Tuning a helical minibinder against a bacterial histidine kinase

The surface this binder covers is a stretch of beta strands and connecting loops, rich in aromatic side chains, on a bacterial histidine kinase (the sequence may be just one domain of it). The binder has 70 residues and meets that surface with three helices and a loop.

Target sequence: MNRHSLRYFFATLFFISLSFQPDFSFAFRNLGAPVKEGISWGSYVGPGKTGRTDTIYVVLGRYKESVSLLAVHPDTGEIRQFDGPLPNEMGSWGFAVDQENRIYLGSYYHAHLLRFDPRTGMWEDLGRPAGESESFICALTTAPDGKIWGGTFPSAKLFSYDPKTGETKNLVALSIGDLE

Starting binder: MSKKERRKKRLKEAMKRLREAAKELREELKKEGNDDPDFPPKVLKAFRTSPKVGKAFRDFKKALQRFLSS

Predicted structure:
Amino acid sequence: MNRHSLRYFFATLFFISLSFQPDFSFAFRNLGAPVKEGISWGSYVGPGKTGRTDTIYVVLGRYKESVSLLAVHPDTGEIRQFDGPLPNEMGSWGFAVDQENRIYLGSYYHAHLLRFDPRTGMWEDLGRPAGESESFICALTTAPDGKIWGGTFPSAKLFSYDPKTGETKNLVALSIGDLE
Amino acid sequence: MSKKERRKKRLKEAMKRLREAAKELREELKKEGNDDPDFPPKVLKAFRTSPKVGKAFRDFKKALQRFLSS
Repeated sequence: MNRHSLRYFFATLFFISLSFQPDFSFAFRNLGAPVKEGISWGSYVGPGKTGRTDTIYVVLGRYKESVSLLAVHPDTGEIRQFDGPLPNEMGSWGFAVDQENRIYLGSYYHAHLLRFDPRTGMWEDLGRPAGESESFICALTTAPDGKIWGGTFPSAKLFSYDPKTGETKNLVALSIGDLE
Repeated sequence: MSKKERRKKRLKEAMKRLREAAKELREELKKEGNDDPDFPPKVLKAFRTSPKVGKAFRDFKKALQRFLSS
């Protein structure tokens, strides 16, 4: 499954990106094979090892496996896979980049906020910012002030993470208290 | 009403609709005998193929992005 799934991942990623995540207008649009359960979650352009926006990241994940990033460098054709740090924390529909060129993902099954540093190839588990009630960080974005914001499933909770301080805040507890 | 207040209201509405869709999905999965009502393959399939669940999810993402831009 894994090696054959990797080849299908390219085809599958285009198909998923086209059908499910329209907010990524710069996503690559290639024809591909039909998507199989839990293989691919999307593709994004982001910073490579040097910090330049020159790398295509494919978010890979299957049920009961770790989420990983497949990094594709189009100028050289080089491909590397970086397995995430937690077993059974698959996939992410979120992909955000901070001002230090670190990449954030939001996992499924226990809604961990994960960070990948392209310069080192290392991951960090930032914990469960919305607590034990949430199974998925289904939305993740970088705000103009550089904070990482996420939204969760199934309760639609909101959180922010400050890359400068490492602090996580529940937005509902701040000046936007009506958001629950 | 300011732009930010309007976007906050839309975000709150999108959050409510996502919660409603999630509750209905969990009930549907229970009827199918699924021991895990958040079973990822079925939930992810619903995000792709269910008009109600998929729209609630997309609206939530968009509303959050718009609110943060204001």

All structures and binding effects here are computed, and it would take experiments to confirm them. Each trial modifies the working design, meaning the best binder so far, and is compared with it. Substituted residues always belong to the binder.

Trial 1 changes Phe39 to Ser in the binder's loop, where the ring rests against target Tyr63. This variant is predicted to bind far worse. Serine finds no lasting contact and the binder shifts, suggesting that the large side chain helps seat the loop. Phe39 stays.

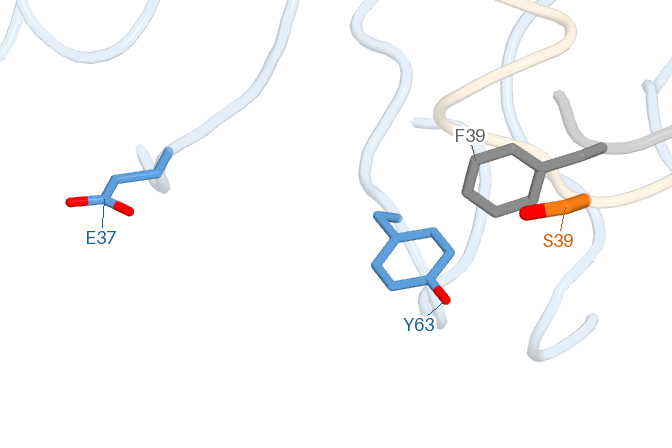
Phe39 to Ser, with the old side chain gray, the new one orange, and target Glu37 and Tyr63 blue. The close-ups each come from a single predicted structure, whose polar contacts are dashed; the text counts only contacts that most of the models share.

Trial 2 combines Leu11 to Lys and Leu18 to Phe in helix 1 with Asp36 to Glu in the loop. Leu11 touches target Leu179, Leu18 touches target Phe153 and Ala156, and Asp36 hydrogen bonds to target Tyr109. Together, these substitutions are a large predicted setback and are dropped. The binder can no longer be placed reliably, so crowding at 18 or lost nonpolar contact at 11 are only guesses at the cause.

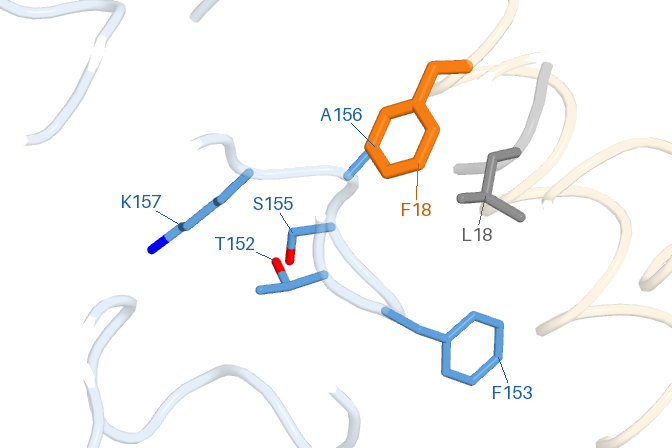
Leu18 to Phe, overlaid on the earlier pose, near target Phe153 and Ala156.

Trial 3 changes Leu44 to Ala in helix 2 and Leu64 to Val in helix 3. Leu44 lies against target Trp41, Trp93 and Tyr108, and Leu64 against target Leu158. The pair strongly disfavors modelled binding and is discarded. No dependable arrangement emerges. Both substitutions remove hydrophobic bulk, but this trial cannot separate their effects.

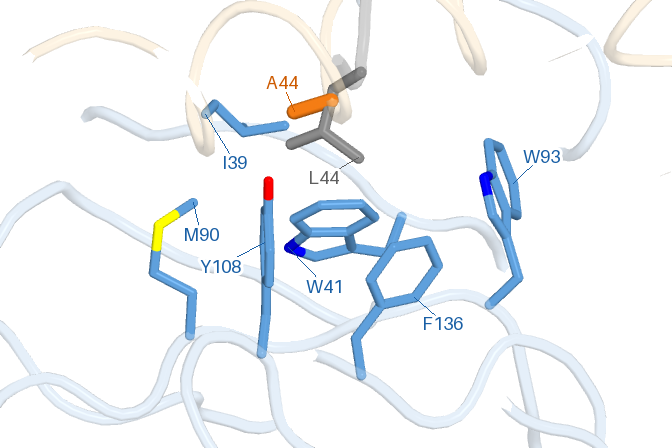
Leu44 to Ala among target Trp41, Trp93 and Tyr108.

Trial 4 changes Gly54 to Met in helix 3, where glycine has no persistent contact with the target. With this substitution, binding is expected to be better. Methionine reaches target Trp93, and covering that indole with a flexible nonpolar chain probably explains the gain, even though binder Leu44 lets go of the same ring. Met54 enters the working design.

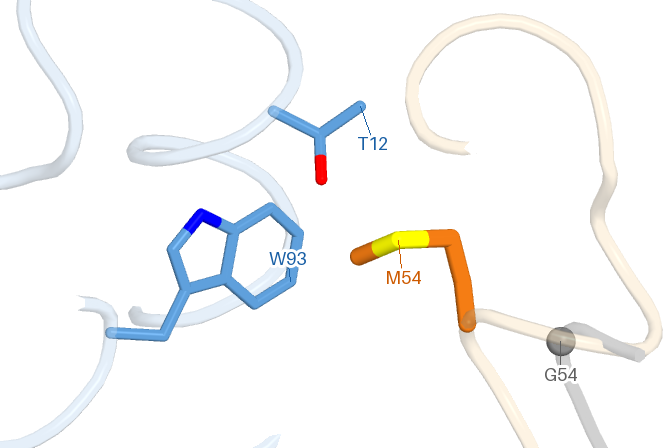
Gly54 to Met beside target Thr12 and Trp93.

Trial 5 changes Leu68 to Glu near the end of helix 3, where leucine sits against target Ala143 and Trp149. The variant is predicted to bind far worse, and its position on the target becomes uncertain. A carboxylate is costly to pull out of water, and this nonpolar patch presumably offers nothing in return. Leu68 stays.

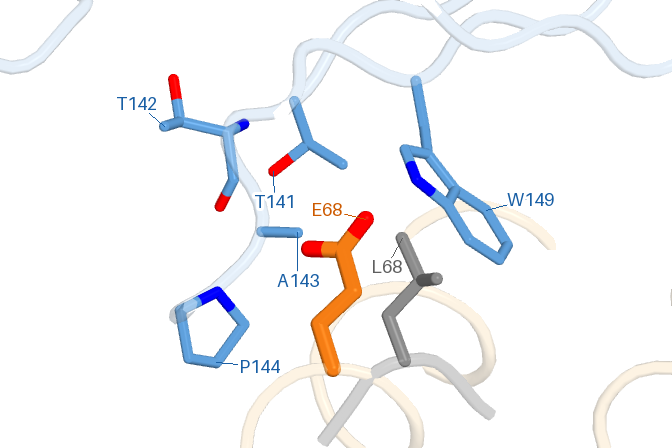
Leu68 to Glu near target Ala143, Pro144 and Trp149.

Trial 6 pairs Leu44 to Ala with Ser69 to Asn in helix 3. Leu44 now touches target Trp41, Met90 and Tyr108, while Ser69 has no regular partner. Introduced into this binder, the pair is a predicted improvement, and both carry forward. Alanine keeps the same neighbors, Asn69 grazes target Pro144, and binder Phe39 gains contact with target Tyr108. A smaller residue at 44 may let the nearby loop settle closer, though neither substitution is tested alone. This also casts suspicion on Val64 in trial 3, with the caveat that Met54 is absent there.

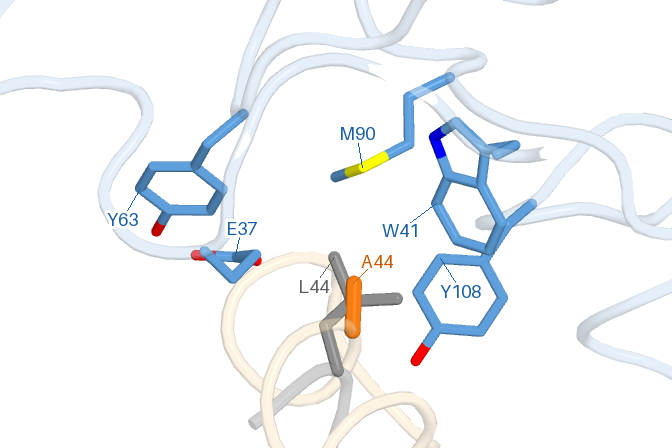
Leu44 to Ala with target Trp41, Met90 and Tyr108.

Trial 7 changes Arg7 to Ala and Lys8 to Glu in helix 1, and Arg48 to Phe in helix 2. Arg7 makes no sustained contact, Lys8 touches target Leu179, and Arg48 lies on target Trp93 while hydrogen bonding to the backbone of target Ser40. The combination favors computed binding and becomes the working design. Phe48 meets target Trp41 and Trp93, Glu8 only brushes target Ile176, and Ala7 stays clear. Nonpolar contact with the tryptophans is a plausible contributor, but the credit belongs to the set.

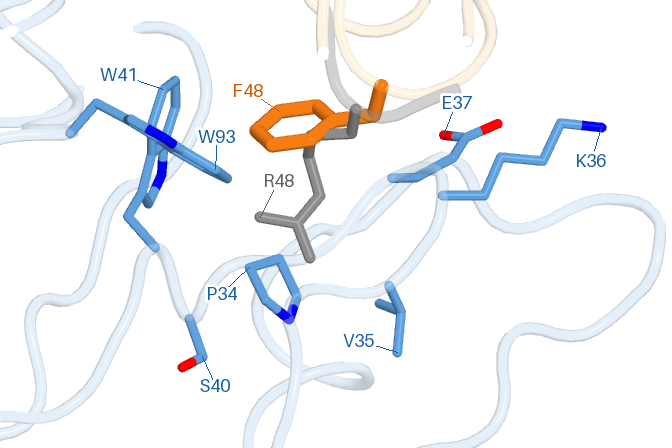
Arg48 to Phe beside target Ser40, Trp41 and Trp93.

Trial 8 changes Pro40 to Glu in the loop and Lys45 to Glu in helix 2. The Pro40 backbone hydrogen bonds to target Tyr108, and Lys45 lies against target Glu37. If both are made, binding is expected to be much poorer, so neither is kept. Glu40 is out of contact, and the backbone bonds to target Tyr108 move from binder positions 39 and 40 to 44 and 45. Losing proline's rigidity may reshape the loop, and Glu45, now touching target Tyr63, may be repelled by target Glu37.

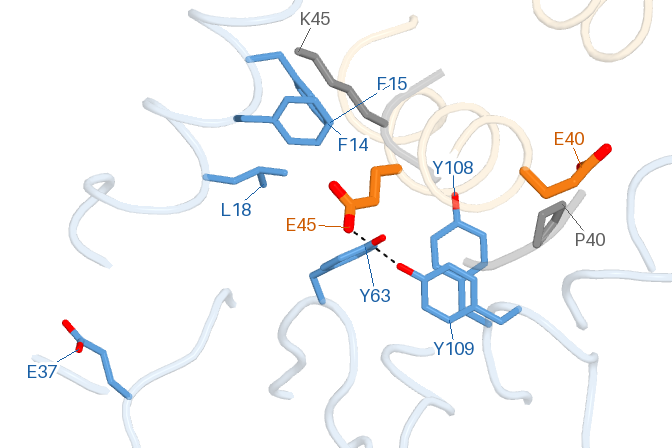
Lys45 to Glu and Pro40 to Glu with target Glu37, Tyr63 and Tyr108.

Trial 9 changes Phe39 to Leu and, in helix 3, Phe60 to Trp. Phe39 now touches target Ser135, Phe153 and Pro154, with its backbone bonded to target Tyr108. Phe60 covers target Cys138, Gly151, Ala156 and Leu158. This variant is predicted to bind far worse and is set aside. There is no trustworthy pose to inspect, but tryptophan may overfill its site while leucine underfills the other.

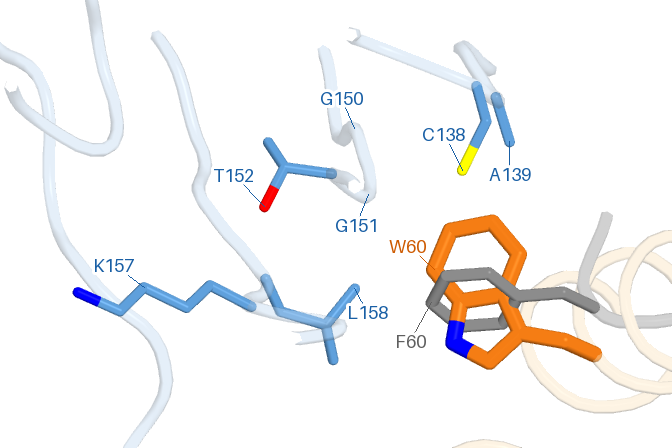
Phe60 to Trp near target Cys138, Gly151 and Leu158.

Trial 10 combines Pro41 to Tyr with Phe60 to Tyr. Pro41, at the start of helix 2, touches target Tyr63, Met90 and Tyr109, and Phe60 occupies the site just described. The pair is a large setback for predicted binding and is dropped. Tyr41 retains proline's partners, but the binder shifts and Tyr60 keeps only target Gly151. The added hydroxyl probably fits poorly in a snug nonpolar site, although losing the proline could matter too.

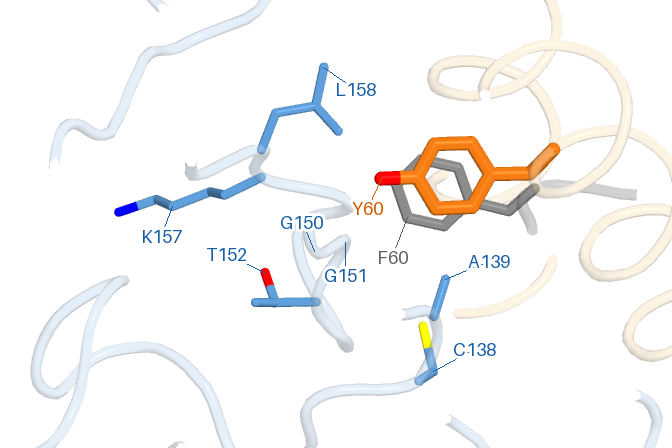
Phe60 to Tyr near target Cys138, Gly151 and Leu158.

Trial 11 changes Glu8 to Lys and Met15 to Gln in helix 1. Glu8 skims target Ile176, while Met15 touches target Ala156, Leu158 and Ile176. The substitutions have a roughly neutral influence on modelled binding, and the working design stands. Lys8 forms a salt bridge with target Glu180, and Gln15 hydrogen bonds to the backbone of target Ala156. These polar gains may simply offset the nonpolar contact given up.

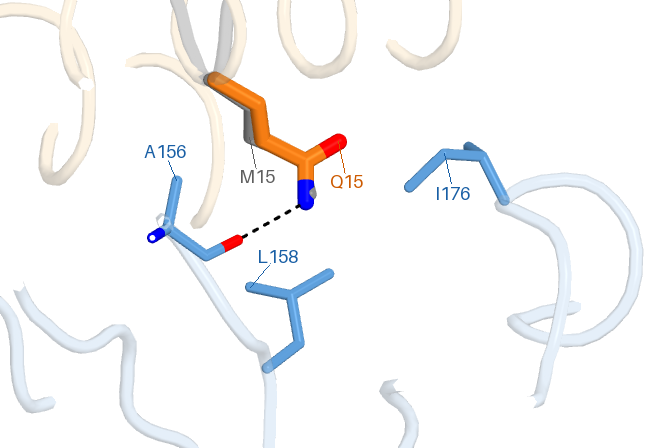
Met15 to Gln with target Ala156, Leu158 and Ile176.

Trial 12 changes Ala22 to Leu in helix 1, along with Leu64 to Met. Ala22 faces target Phe153 and Pro154, and Leu64 sits among target Thr141, Trp149, Gly150 and Leu158. With both made, binding is expected to be far poorer, and neither is retained. The binder has no well-defined placement. Since both new residues are hydrophobic, size or shape is the likelier problem.

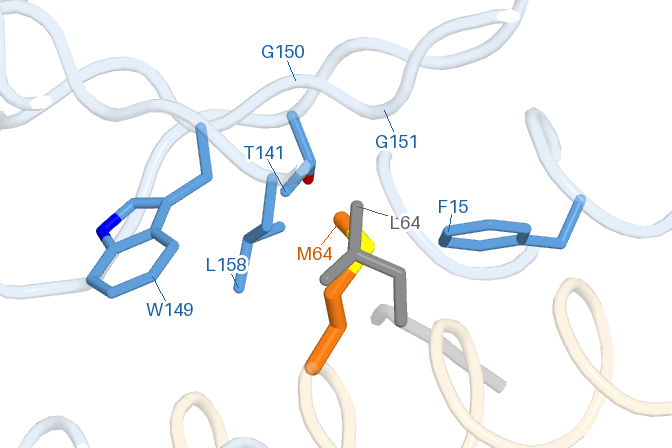
Leu64 to Met among target Thr141, Trp149 and Leu158.

Trial 13 pairs Arg19 to Glu in helix 1 with Pro41 to Gly. Arg19 hydrogen bonds to the backbone of target Ser155, and Pro41 meets target Tyr63, Met90 and Tyr109. The variant is computed to bind far worse and is discarded. Glu19 still touches target Ser155 but loses the bond, Gly41 only skirts target Tyr108 and Tyr109, and the binder moves. Glutamate cannot replace arginine as a donor, and glycine may loosen the start of helix 2.

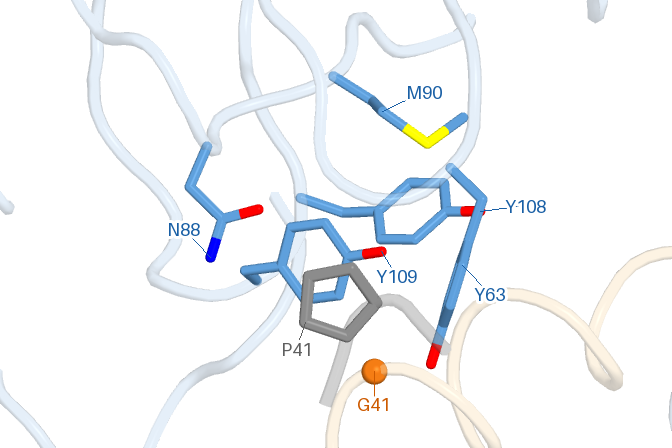
Pro41 to Gly near target Tyr63, Met90, Tyr108 and Tyr109.

Trial 14 changes Leu18 to Val and Phe48 to Val. Leu18 touches target Phe153, Pro154 and Ala156, and Phe48 touches target Trp41 and Trp93. The pair is an improvement for predicted binding and joins the working design. Val18 keeps target Phe153 and Ala156, while Val48 meets target Ile39 and Trp41. Binder Leu25 also reaches target Phe153, and binder Ala44 and Phe47 reach target Trp41. The smaller side chains may let their neighbors close in, and position 48 evidently need not be aromatic.

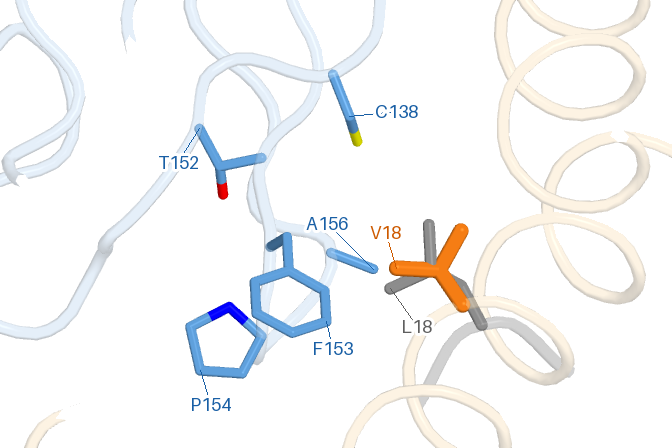
Leu18 to Val beside target Phe153, Pro154 and Ala156.

Trial 15 combines Ala22 to Glu with Lys61 to Arg in helix 3. Ala22 rests on target Phe153 and Pro154, and Lys61 lightly contacts target Ala139 and Leu140. These substitutions strongly disfavor modelled binding and are dropped. Arg61 gains a hydrogen bond to the backbone of target Cys138, but the binder's loop loses its bonds to target Tyr108. Glu22 stays against the same nonpolar rings, where its charge and bulk are the likelier liability.

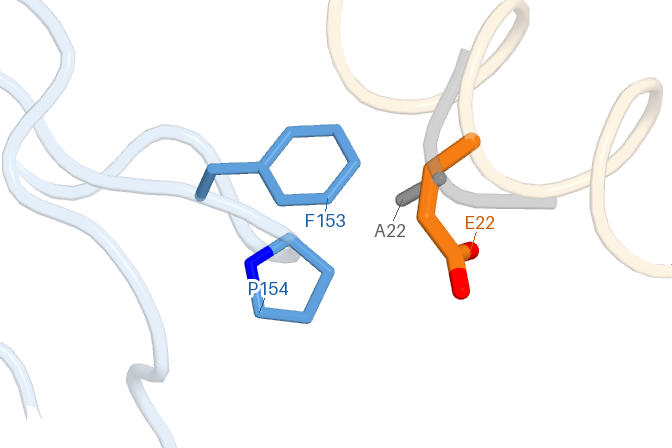
Ala22 to Glu against target Phe153 and Pro154.

Trial 16 changes Ala22 to Ser and Val48 to Lys. Ala22 again faces target Phe153 and Pro154, and Val48 touches target Ile39 and Trp41. If these are made, binding is expected to be poorer, so the working design stands. Ser22 keeps alanine's partners, and Lys48 touches target Phe20, Ile39 and Trp93 and bonds to the backbone of target Ser40. However, binder Val18 and Leu25 lose target Phe153. Added polarity at either site may cost more than the new bond returns.

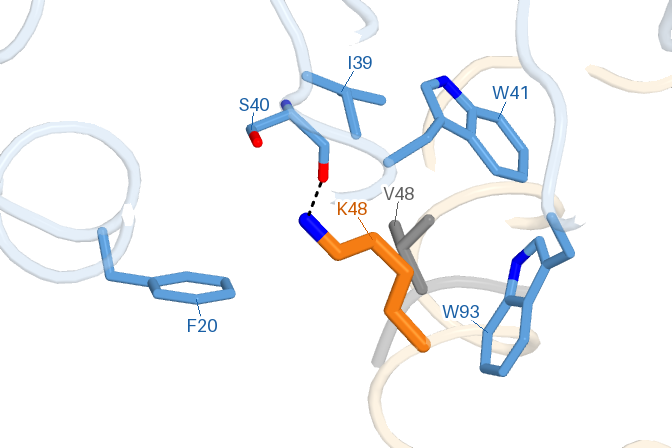
Val48 to Lys with target Phe20, Ile39, Ser40 and Trp93.

The best design overall comes from trial 14 and is predicted to bind far better than the start. It carries Arg7 to Ala, Lys8 to Glu, Leu18 to Val, Leu44 to Ala, Arg48 to Val, Gly54 to Met and Ser69 to Asn.

Final binder: MSKKERAEKRLKEAMKRVREAAKELREELKKEGNDDPDFPPKVAKAFVTSPKVMKAFRDFKKALQRFLNS

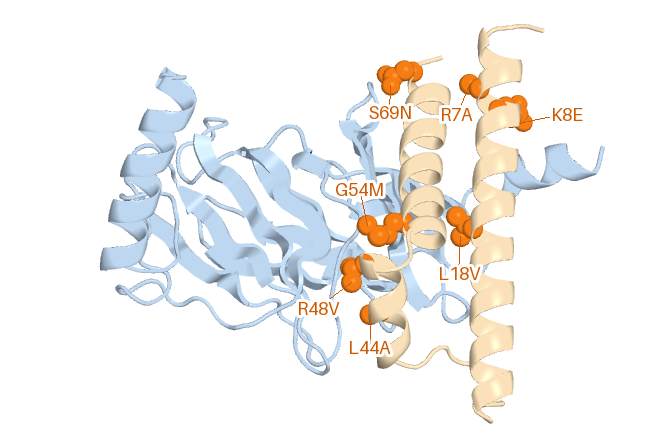
The final complex, with the target pale blue, the binder pale orange and side chains that differ from the start as orange spheres.

Against this target, the predictions favor closely fitted nonpolar side chains. The clearest evidence, from single substitutions, supports Phe39 in the loop, Met54 on target Trp93, and Leu68 on target Ala143 and Trp149. Combined substitutions point more tentatively to compact Val18 and Ala22 around target Phe153, Ala44 and Val48 around target Trp41, and Phe60 and Leu64 on the target strands. They also favor Arg19 as a donor to target Ser155, and Pro40 and Pro41 beside the target tyrosines. Binder Phe47 and Phe57 cover much of the aromatic surface, though neither is varied, while positions 8 and 15 appear more tolerant.

The predictions argue against putting charge on the nonpolar patches, enlarging residues at 22 or 60, and replacing those prolines. A new hydrogen bond or salt bridge is no assurance of better computed binding when existing nonpolar contacts are lost along with it.